The target is a SiaC family regulatory phosphoprotein domain-containing protein from Flavobacteriales.

Target sequence: MAVQINQTDKTPFVHLCSENAQFIFDGIILPEDAVEFFSPITKYIGSYLENPPAESEIICKLEYFNTSASRMLFAMFKAFQDAQHLTKTKVTWYYDEDDDAMEEVAEEFQEILPDLNFVKTPKAFDDLPDLRKLVPVEEG

Starting nanobody, numbered sequentially along the chain: QVQLQESGGGLVQAGGSLRLSCAASGNGVSRRYMGWYRQAPGKEREFVAAIDSRGLTDYADSVKGRFTISRDNAKNTVYLQMNSLKPEDTAVYYCASSYGLYWGQGTQVTVSS

The two are predicted to dock like this:
């Protein structure tokens, strides 16, 4: 069963799909309570990682996020790294090539999560993908 | 590798203030996510405050408005200014780097009623 959270002014589009082994985050992460916002995401991923398929994909295009969101994102990535023996996870991290702060965050994640295939994917602003388009349309 | 050394702990009366310092050394410490955690006897270590490479901060609800985290990258030092201290703030305070990958040895803070 997939979980989808619609984008708001302060929170990203989120698509979590265990069937496709695909986890997508697109937008800005500035919730009033980061723990509360991530709670359903953490619960879904926790269940998923008990018996995951052999490969998993996390795709992020995060324009901005605060320090509490950084801590939650790290915890999520750490959970996938800890499960590398069950599922080989690739993280594709899209960001504006001119965003030095986002690049520094990605580089710290790469350094501290060395067993996770964390791929920096800088793009010119106009070339950044709309990750919502990666989600299959509902049956009509 | 990153090494962290806390200082500034001690005994203080309720309502008082303390400033903790965390001297950091190692590769890239000025660009790292830095944080303070605390552990009271018989309890799990809990998040207190964090500051990231951009200088943006976050706090546990129990300390918001009373505690302030800051960093001085020229000195590779992170500070925790603790005001309006309460007995429930009594704990060993730990400096952490990179989301808890590296830890200091801790400094005791005791707040008497």
């Amino acid at each position: 069963m997939a979980v989808q959270i619609n984008q708001t002014d302060k929170t990203p589009f989120v698509h979590l799909c265990s069937e496709n082994a695909q986890f997508i985050f697109d937008g800005i992460i500035l919730p009033e309570d980061a723990v509360e916002f991530f709670s359903p995401i953490t619960k879904y991923i926790g269940s998923y990682l008990e018996n995951p398929p052999a490969e998993s994909e996390i795709i992020c295009k995060l324009e901005y996020f605060n320090t509490s969101a950084s801590r939650m994102l790290f915890a999520m990535f750490k959970a996938f790294q800890d499960a590398q023996h069950l599922t080989k996870t690739k993280v594709t991290w899209y960001y504006d090539e001119d965003d030095d702060a986002m690049e520094e965050v990605a580089e710290e994640f790469q350094e501290i999560l060395p067993d996770l295939n964390f791929v920096k994917t800088p793009k010119a602003f106009d070339d950044l993908p709309d990750l919502r388009k990666l989600v299959p349309v509902e049956e009509g | 590798q990153v090494q962290l050394q806390e200082s500034g702990g001690g005994l203080v009366q309720a309502g008082g203030s303390l400033r903790l310092s965390c001297a950091a050394s190692g590769n890239g410490v000025s660009r790292r996510y830095m944080g303070w955690y605390r552990q009271a006897p018989g309890k799990e270590r809990e998040f207190v405050a964090a500051i990231d490479s951009r200088g943006l901060t976050d706090y546990a609800d129990s300390v918001k408005g009373r505690f302030t985290i800051s960093r001085d990258n020229a000195k590779n030092t992170v500070y925790l200014q603790m005001n309006s201290l309460k007995p429930e703030d009594t704990a060993v305070y730990y400096c952490a780097s990179s989301y808890g990958l590296y830890w200091g040895q801790g400094t005791q803070v005791t707040v008497s009623s």

Every structure and binding outcome here is computed rather than measured.

The binder's Tyr99, in CDR3, lies against the target's Ser70, Arg71, Phe74, Phe109 and Ile112. Does Y99R bring stronger predicted binding than the starting design, our reference? No, predicted binding weakens sharply. No reliable pose emerges, perhaps because a flexible, charged chain suits this largely hydrophobic patch poorly.

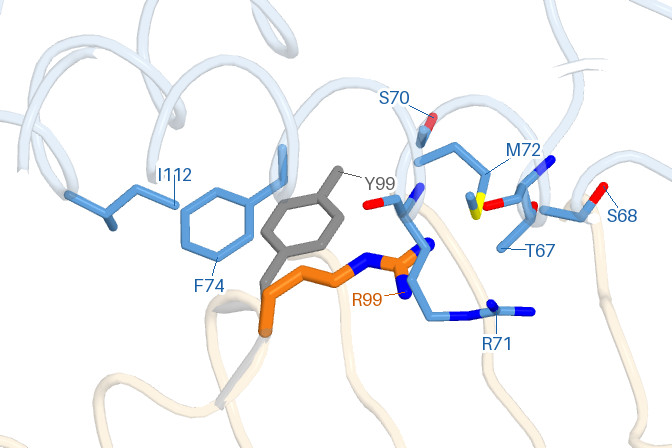
Y99R laid onto the earlier pose near Arg71, Phe74 and Ile112, with the old side chain gray, the new orange and target residues blue. These views use one predicted model apiece and draw its polar contacts as dashes; the discussion ignores those that don't recur across predictions.

In CDR2, Asp52 hydrogen-bonds to the target's Thr67. How does the D52H candidate fare against the reference? It fares far worse in the prediction. Its placement is uncertain, and a bulkier ring may be unable to reproduce aspartate's short polar contact.

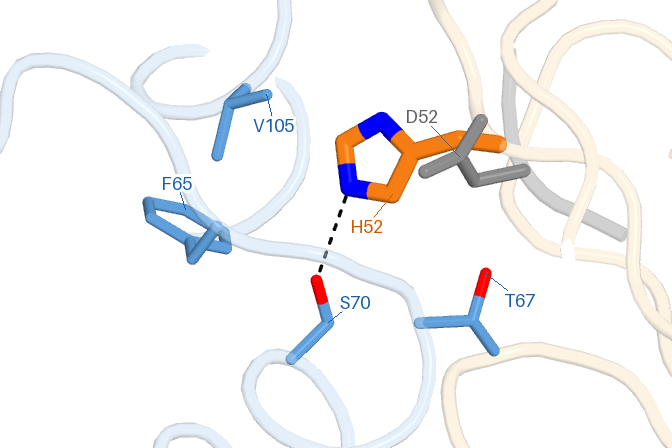
D52H beside the target's Phe65, Thr67 and Ser70.

Gly28, in CDR1, has no steady contact with the target. Is the nanobody a worse binder after G28R? No, it is predicted to bind far better, and this candidate becomes the reference.

Arg28 makes no lasting contact either, but the binder's Arg31 gains a salt bridge to the target's Glu104. The binder's Arg54 shifts its packing from target Ala101 to Tyr64, and its Leu56 from Tyr64 to Asn66, while its Arg32 stops packing against Glu108. The benefit may be indirect, through loop shape or added positive charge near an acidic surface.

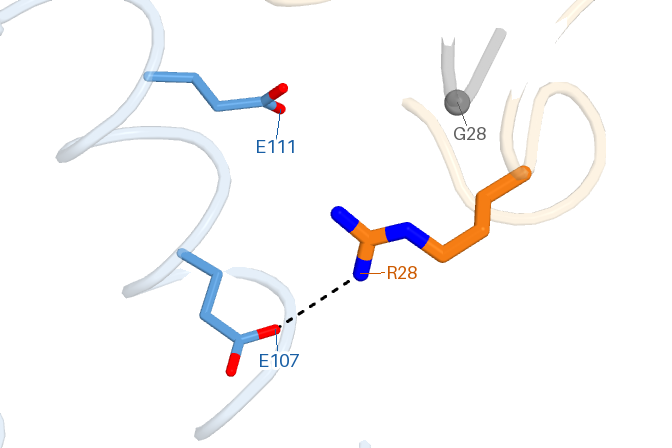
G28R with the target's Glu107 and Glu111.

The binder's Tyr99 now hydrogen-bonds to the target's Ser70 and rests against Ser70, Phe74, Glu108 and Phe109. Suppose we introduce Y99F: what happens to binding? It is predicted to weaken. Phenylalanine keeps that packing and adds target Arg71, but the hydrogen bond disappears, suggesting that the hydroxyl contributes.

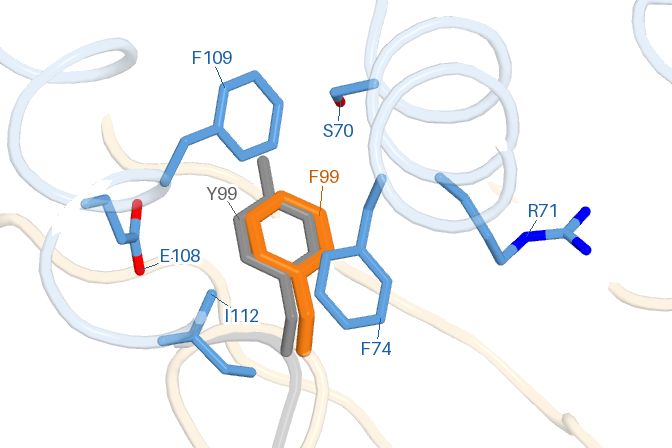
Y99F among the target's Ser70, Arg71, Phe74 and Phe109.

The binder's Asp52 both touches and hydrogen-bonds to the target's Thr67. Does D52L raise, lower or preserve binding? It lowers predicted binding greatly. No dependable pose is found. Leucine branches like aspartate but cannot hydrogen-bond through its side chain, so this site probably needs both compactness and polarity.

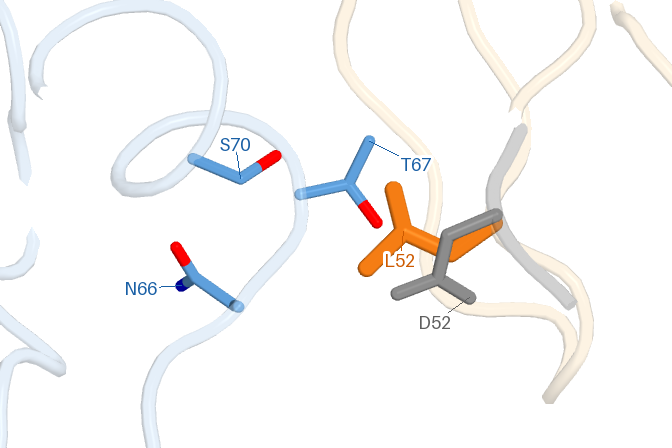
D52L laid onto the earlier pose near the target's Asn66, Thr67 and Ser70.

Arg54, in CDR2, leans on the target's Tyr64 and hydrogen-bonds to the backbone of Phe65. Is R54F expected to keep, gain or lose binding? It is expected to lose a great deal. Phenylalanine trades both contacts for packing against target Ala101, and the binder's Asp52 stops packing against Thr67. A ring with no hydrogen-bond donor apparently cannot anchor the loop as arginine does.

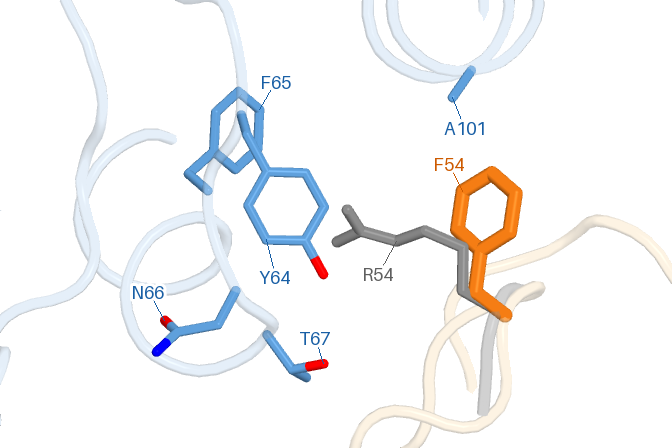
R54F with the target's Tyr64, Phe65 and Ala101.

Return to the binder's Tyr99, bonded to target Ser70 and nestled against Phe74 and Phe109. Does Y99N bring stronger binding? No, modelled binding is much weaker. The pose becomes unreliable. Asparagine can form hydrogen bonds, but probably lacks the ring's reach and surface.

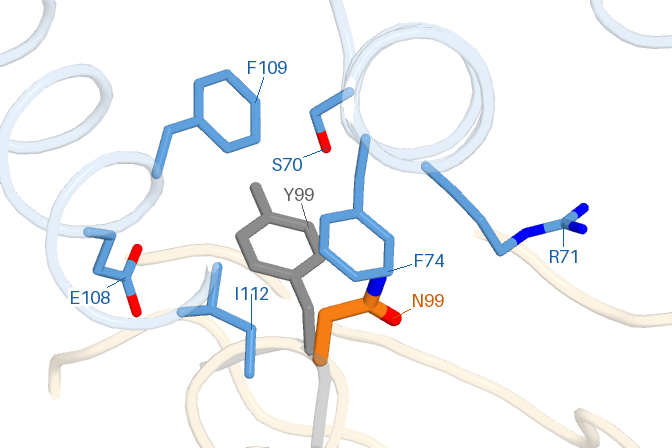
Y99N laid onto the earlier pose near the target's Ser70, Phe74 and Phe109.

How does Y99I fare, replacing the same tyrosine against the target's Ser70 and two phenylalanines? It fares far worse in the model. Again there is no convincing placement, which suggests that hydrophobicity alone cannot substitute for a flat aromatic ring.

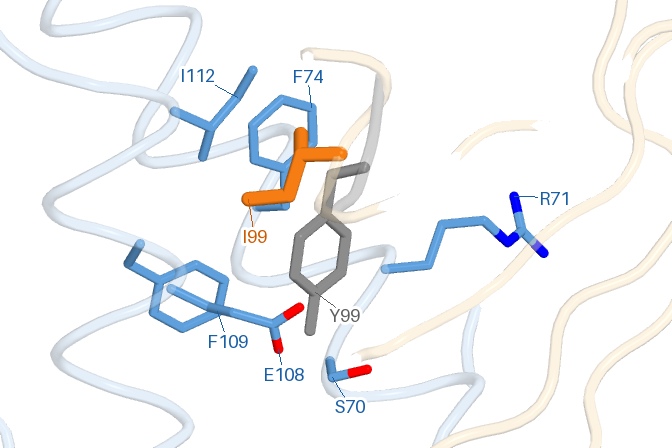
Y99I laid onto the earlier pose near the target's Phe74, Phe109 and Ile112.

Thr57, in CDR2, only grazes the target's Thr67. Is the nanobody a worse binder after T57A? No, it is predicted to bind better, so the reference now carries G28R/T57A. Alanine grazes the same residue, and the contacts do not explain the gain.

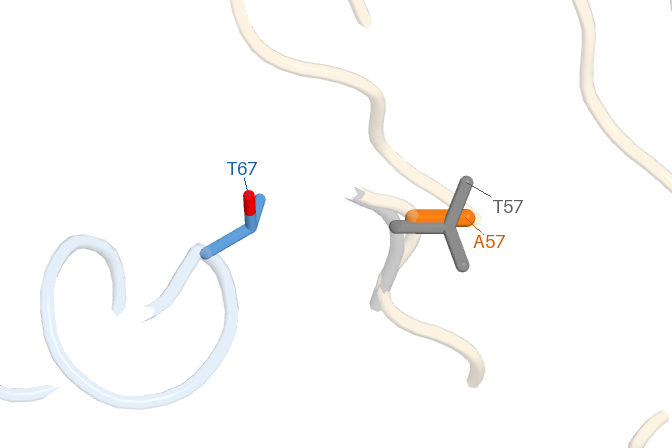
T57A beside the target's Thr67.

Tyr33, in CDR1, rests on the target's Thr67 and makes a backbone hydrogen bond with Glu108. What would happen to binding with Y33F? It is predicted to weaken.

Phenylalanine keeps both contacts and adds target Ser70 and Arg71, while the binder's Arg28 and Arg31 gain a salt bridge to Glu107 and packing on Glu104, respectively. However, the binder's Tyr99 loses its bond to Ser70, its Asp52 no longer packs on Thr67, and its Leu56 leaves Asn66. Removing the hydroxyl may let the ring settle differently and disturb its neighbours.

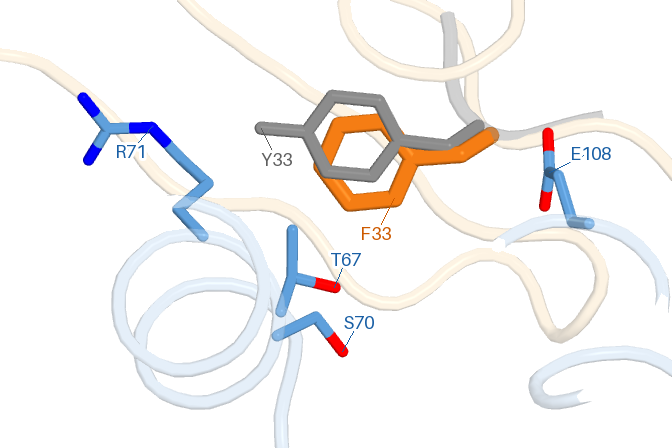
Y33F with the target's Thr67, Ser70, Arg71 and Glu108.

Ser98, in CDR3, touches and hydrogen-bonds to the target's Glu108. Does S98G raise, lower or preserve binding? It lowers predicted binding substantially. Glycine merely brushes target Phe74, Glu108 and Ile112, and the binder's Leu56 and Leu101 lose their packing on Asn66 and Glu111. New contacts from its Arg28, Arg32 and Tyr99 apparently cannot offset the missing hydrogen bond and a possibly looser loop.

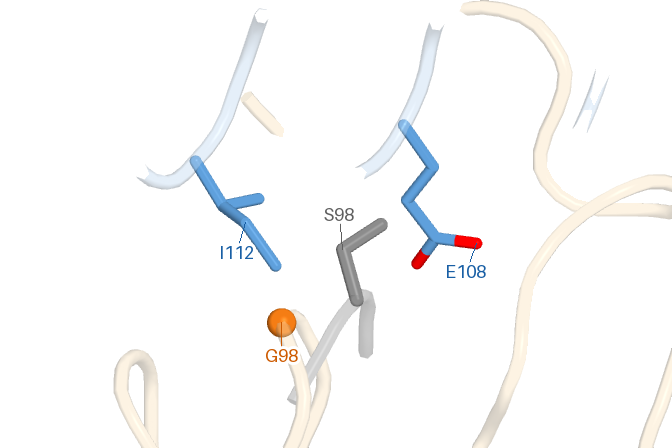
S98G near the target's Glu108 and Ile112.

Arg32, in CDR1, forms a salt bridge with the target's Glu111. Should we expect R32K to keep, gain or lose binding? A large loss is predicted. Lysine keeps the bridge, and the binder's Arg31, Ser98 and Tyr99 pick up some packing, but its Ser98 loses hold of target Glu108 and its Leu56 leaves Asn66. Arginine's broad, flat tip may organize this region in a way that charge alone cannot.

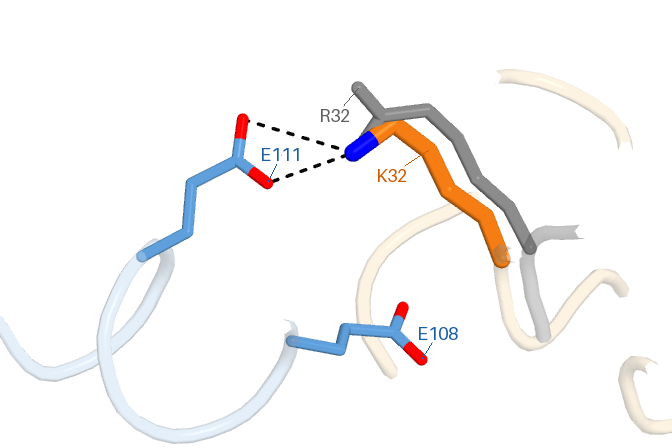
R32K with the target's Glu108 and Glu111.

Consider again the binder's Tyr99, with its bond to target Ser70 and its packing on Phe74, Glu108 and Phe109. Does Y99Q bring stronger binding? No, computed binding falls steeply. No trustworthy pose results. Glutamine reaches farther than asparagine, but presumably it too leaves the ring's space poorly filled.

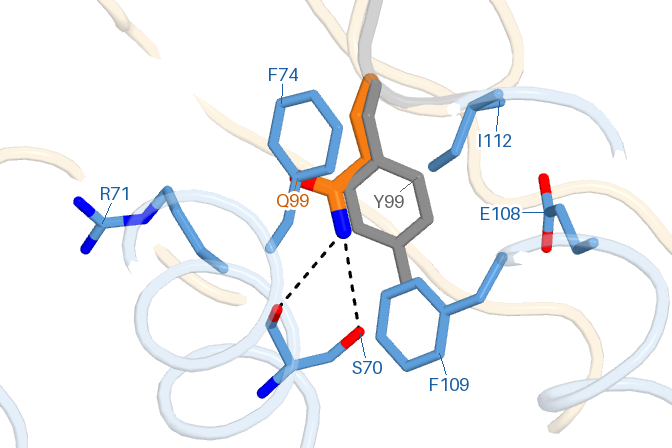
Y99Q laid onto the earlier pose near the target's Ser70, Phe74 and Phe109.

The binder's Ser98 sits close against the target's Glu108 and hydrogen-bonds to it. How does S98R fare against the reference? It fares far worse in the prediction. The nanobody adopts a different pose, with Arg98 touching target Ala101 and forming a salt bridge to Glu104. Although its charge suits an acidic surface, arginine is probably too large for serine's place.

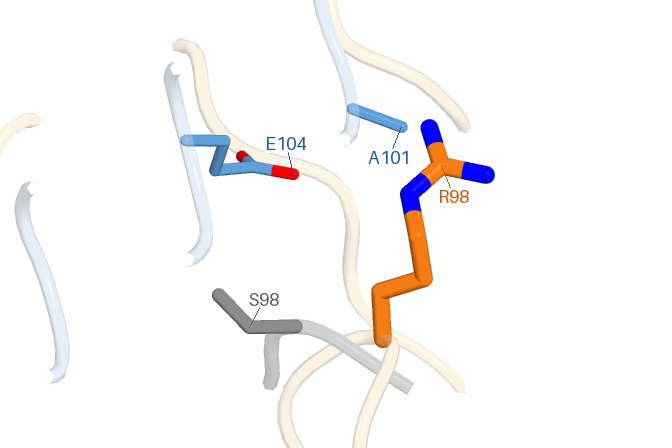
S98R near the target's Ala101 and Glu104, with the old binder laid onto the new pose.

The binder's Tyr33 covers target Thr67 and has a backbone bond with Glu108. Is the nanobody a worse binder after Y33D? Yes, it is predicted to bind far worse. The backbone bond survives and the binder's Tyr99 gains contact with target Arg71, but neither Asp33 nor the binder's Asp52 packs on Thr67. Losing the ring is a likely cause, and negative charge near Glu108 may add to the cost.

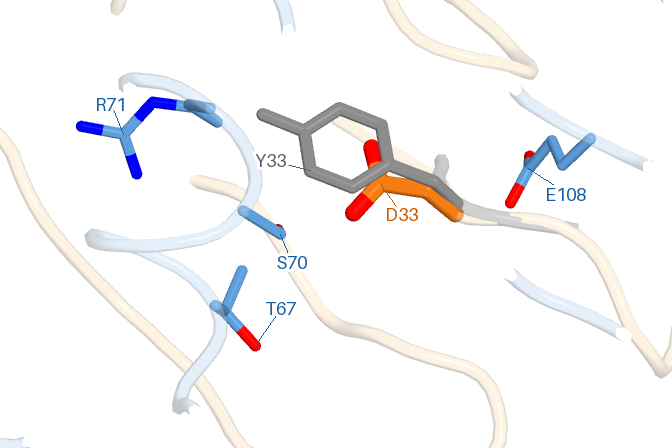
Y33D with the target's Thr67 and Glu108.

Suppose that tyrosine, with its contacts to target Thr67 and Glu108, undergoes the uncharged mutation Y33N. What happens to binding? It is predicted to weaken greatly. The backbone bond again remains while the packing on Thr67 vanishes. Since asparagine is neutral, the missing ring looks like the problem shared with aspartate.

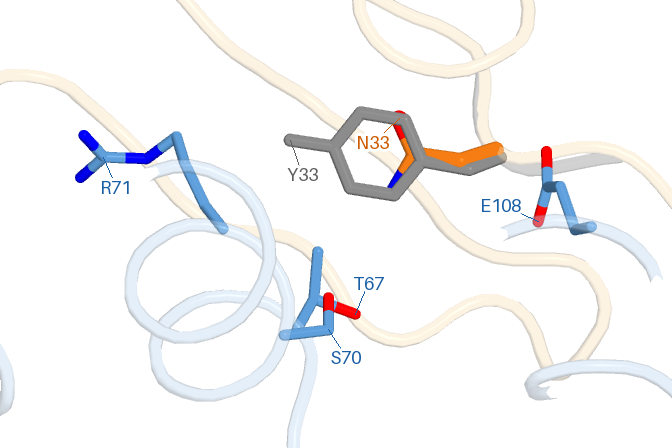
Y33N with the target's Thr67 and Glu108.

Tyr59, in CDR2, makes only glancing contact with the target's Arg71. Does Y59G raise, lower or preserve binding? It roughly preserves predicted binding, and the reference stands. Glycine has no steady contact, suggesting that the tyrosine contributes little to the interface.

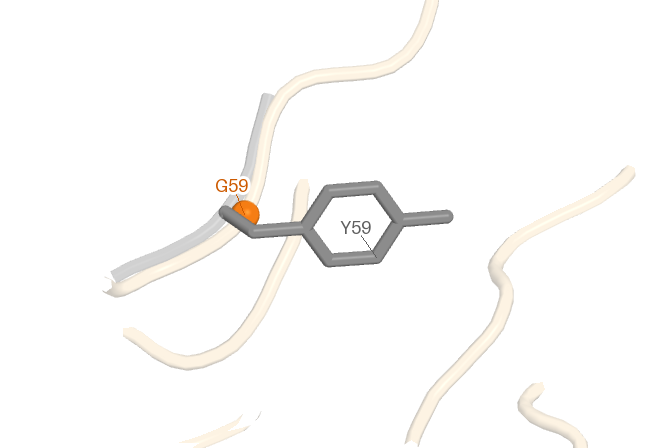
Y59G, with no target residue close enough to be drawn.

The best design overall carries G28R/T57A and is predicted to bind far better than the starting nanobody, with moderate confidence in its modelled interface.

Its sequence: QVQLQESGGGLVQAGGSLRLSCAASGNRVSRRYMGWYRQAPGKEREFVAAIDSRGLADYADSVKGRFTISRDNAKNTVYLQMNSLKPEDTAVYYCASSYGLYWGQGTQVTVSS

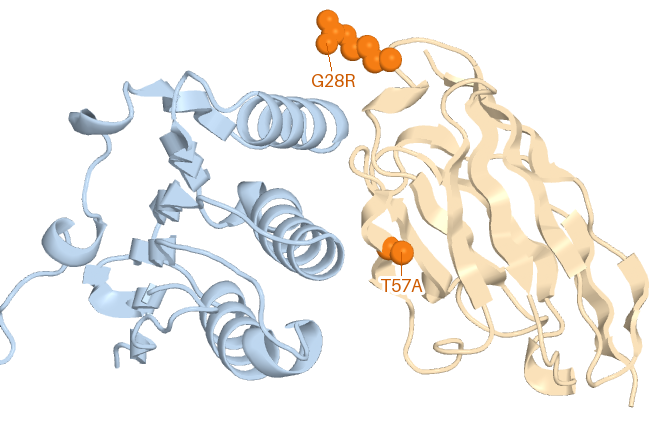
The final complex, with the target pale blue, the binder pale orange and the side chains changed from the start as orange spheres.

So what does this target want from a binder? The predictions favor tyrosine at binder position 99, with a ring against the target's Phe74 and Phe109 and a hydrogen bond to Ser70, and another tyrosine at 33 over Thr67. They favor small polar binder residues where the fit seems close: Asp52 for Thr67 and Ser98 for Glu108. They also favor the binder's Arg54 at Tyr64 and the Phe65 backbone, and its Arg32 at Glu111.

The binder's Arg31, Phe47, Leu56, Asp58, Leu101 and Tyr102 complete the modelled interface, including salt bridges from Arg31 to target Glu104 and from Asp58 to target Arg71, though none was mutated. At the margins, the predictions favor arginine at binder position 28 and alanine at 57, and tolerate glycine at 59. They argue against removing the ring at 33 or 99, putting bulkier residues at 52 or 98, stripping away hydrogen-bonding groups, and assuming that a similar side chain, such as lysine for arginine, will serve as well.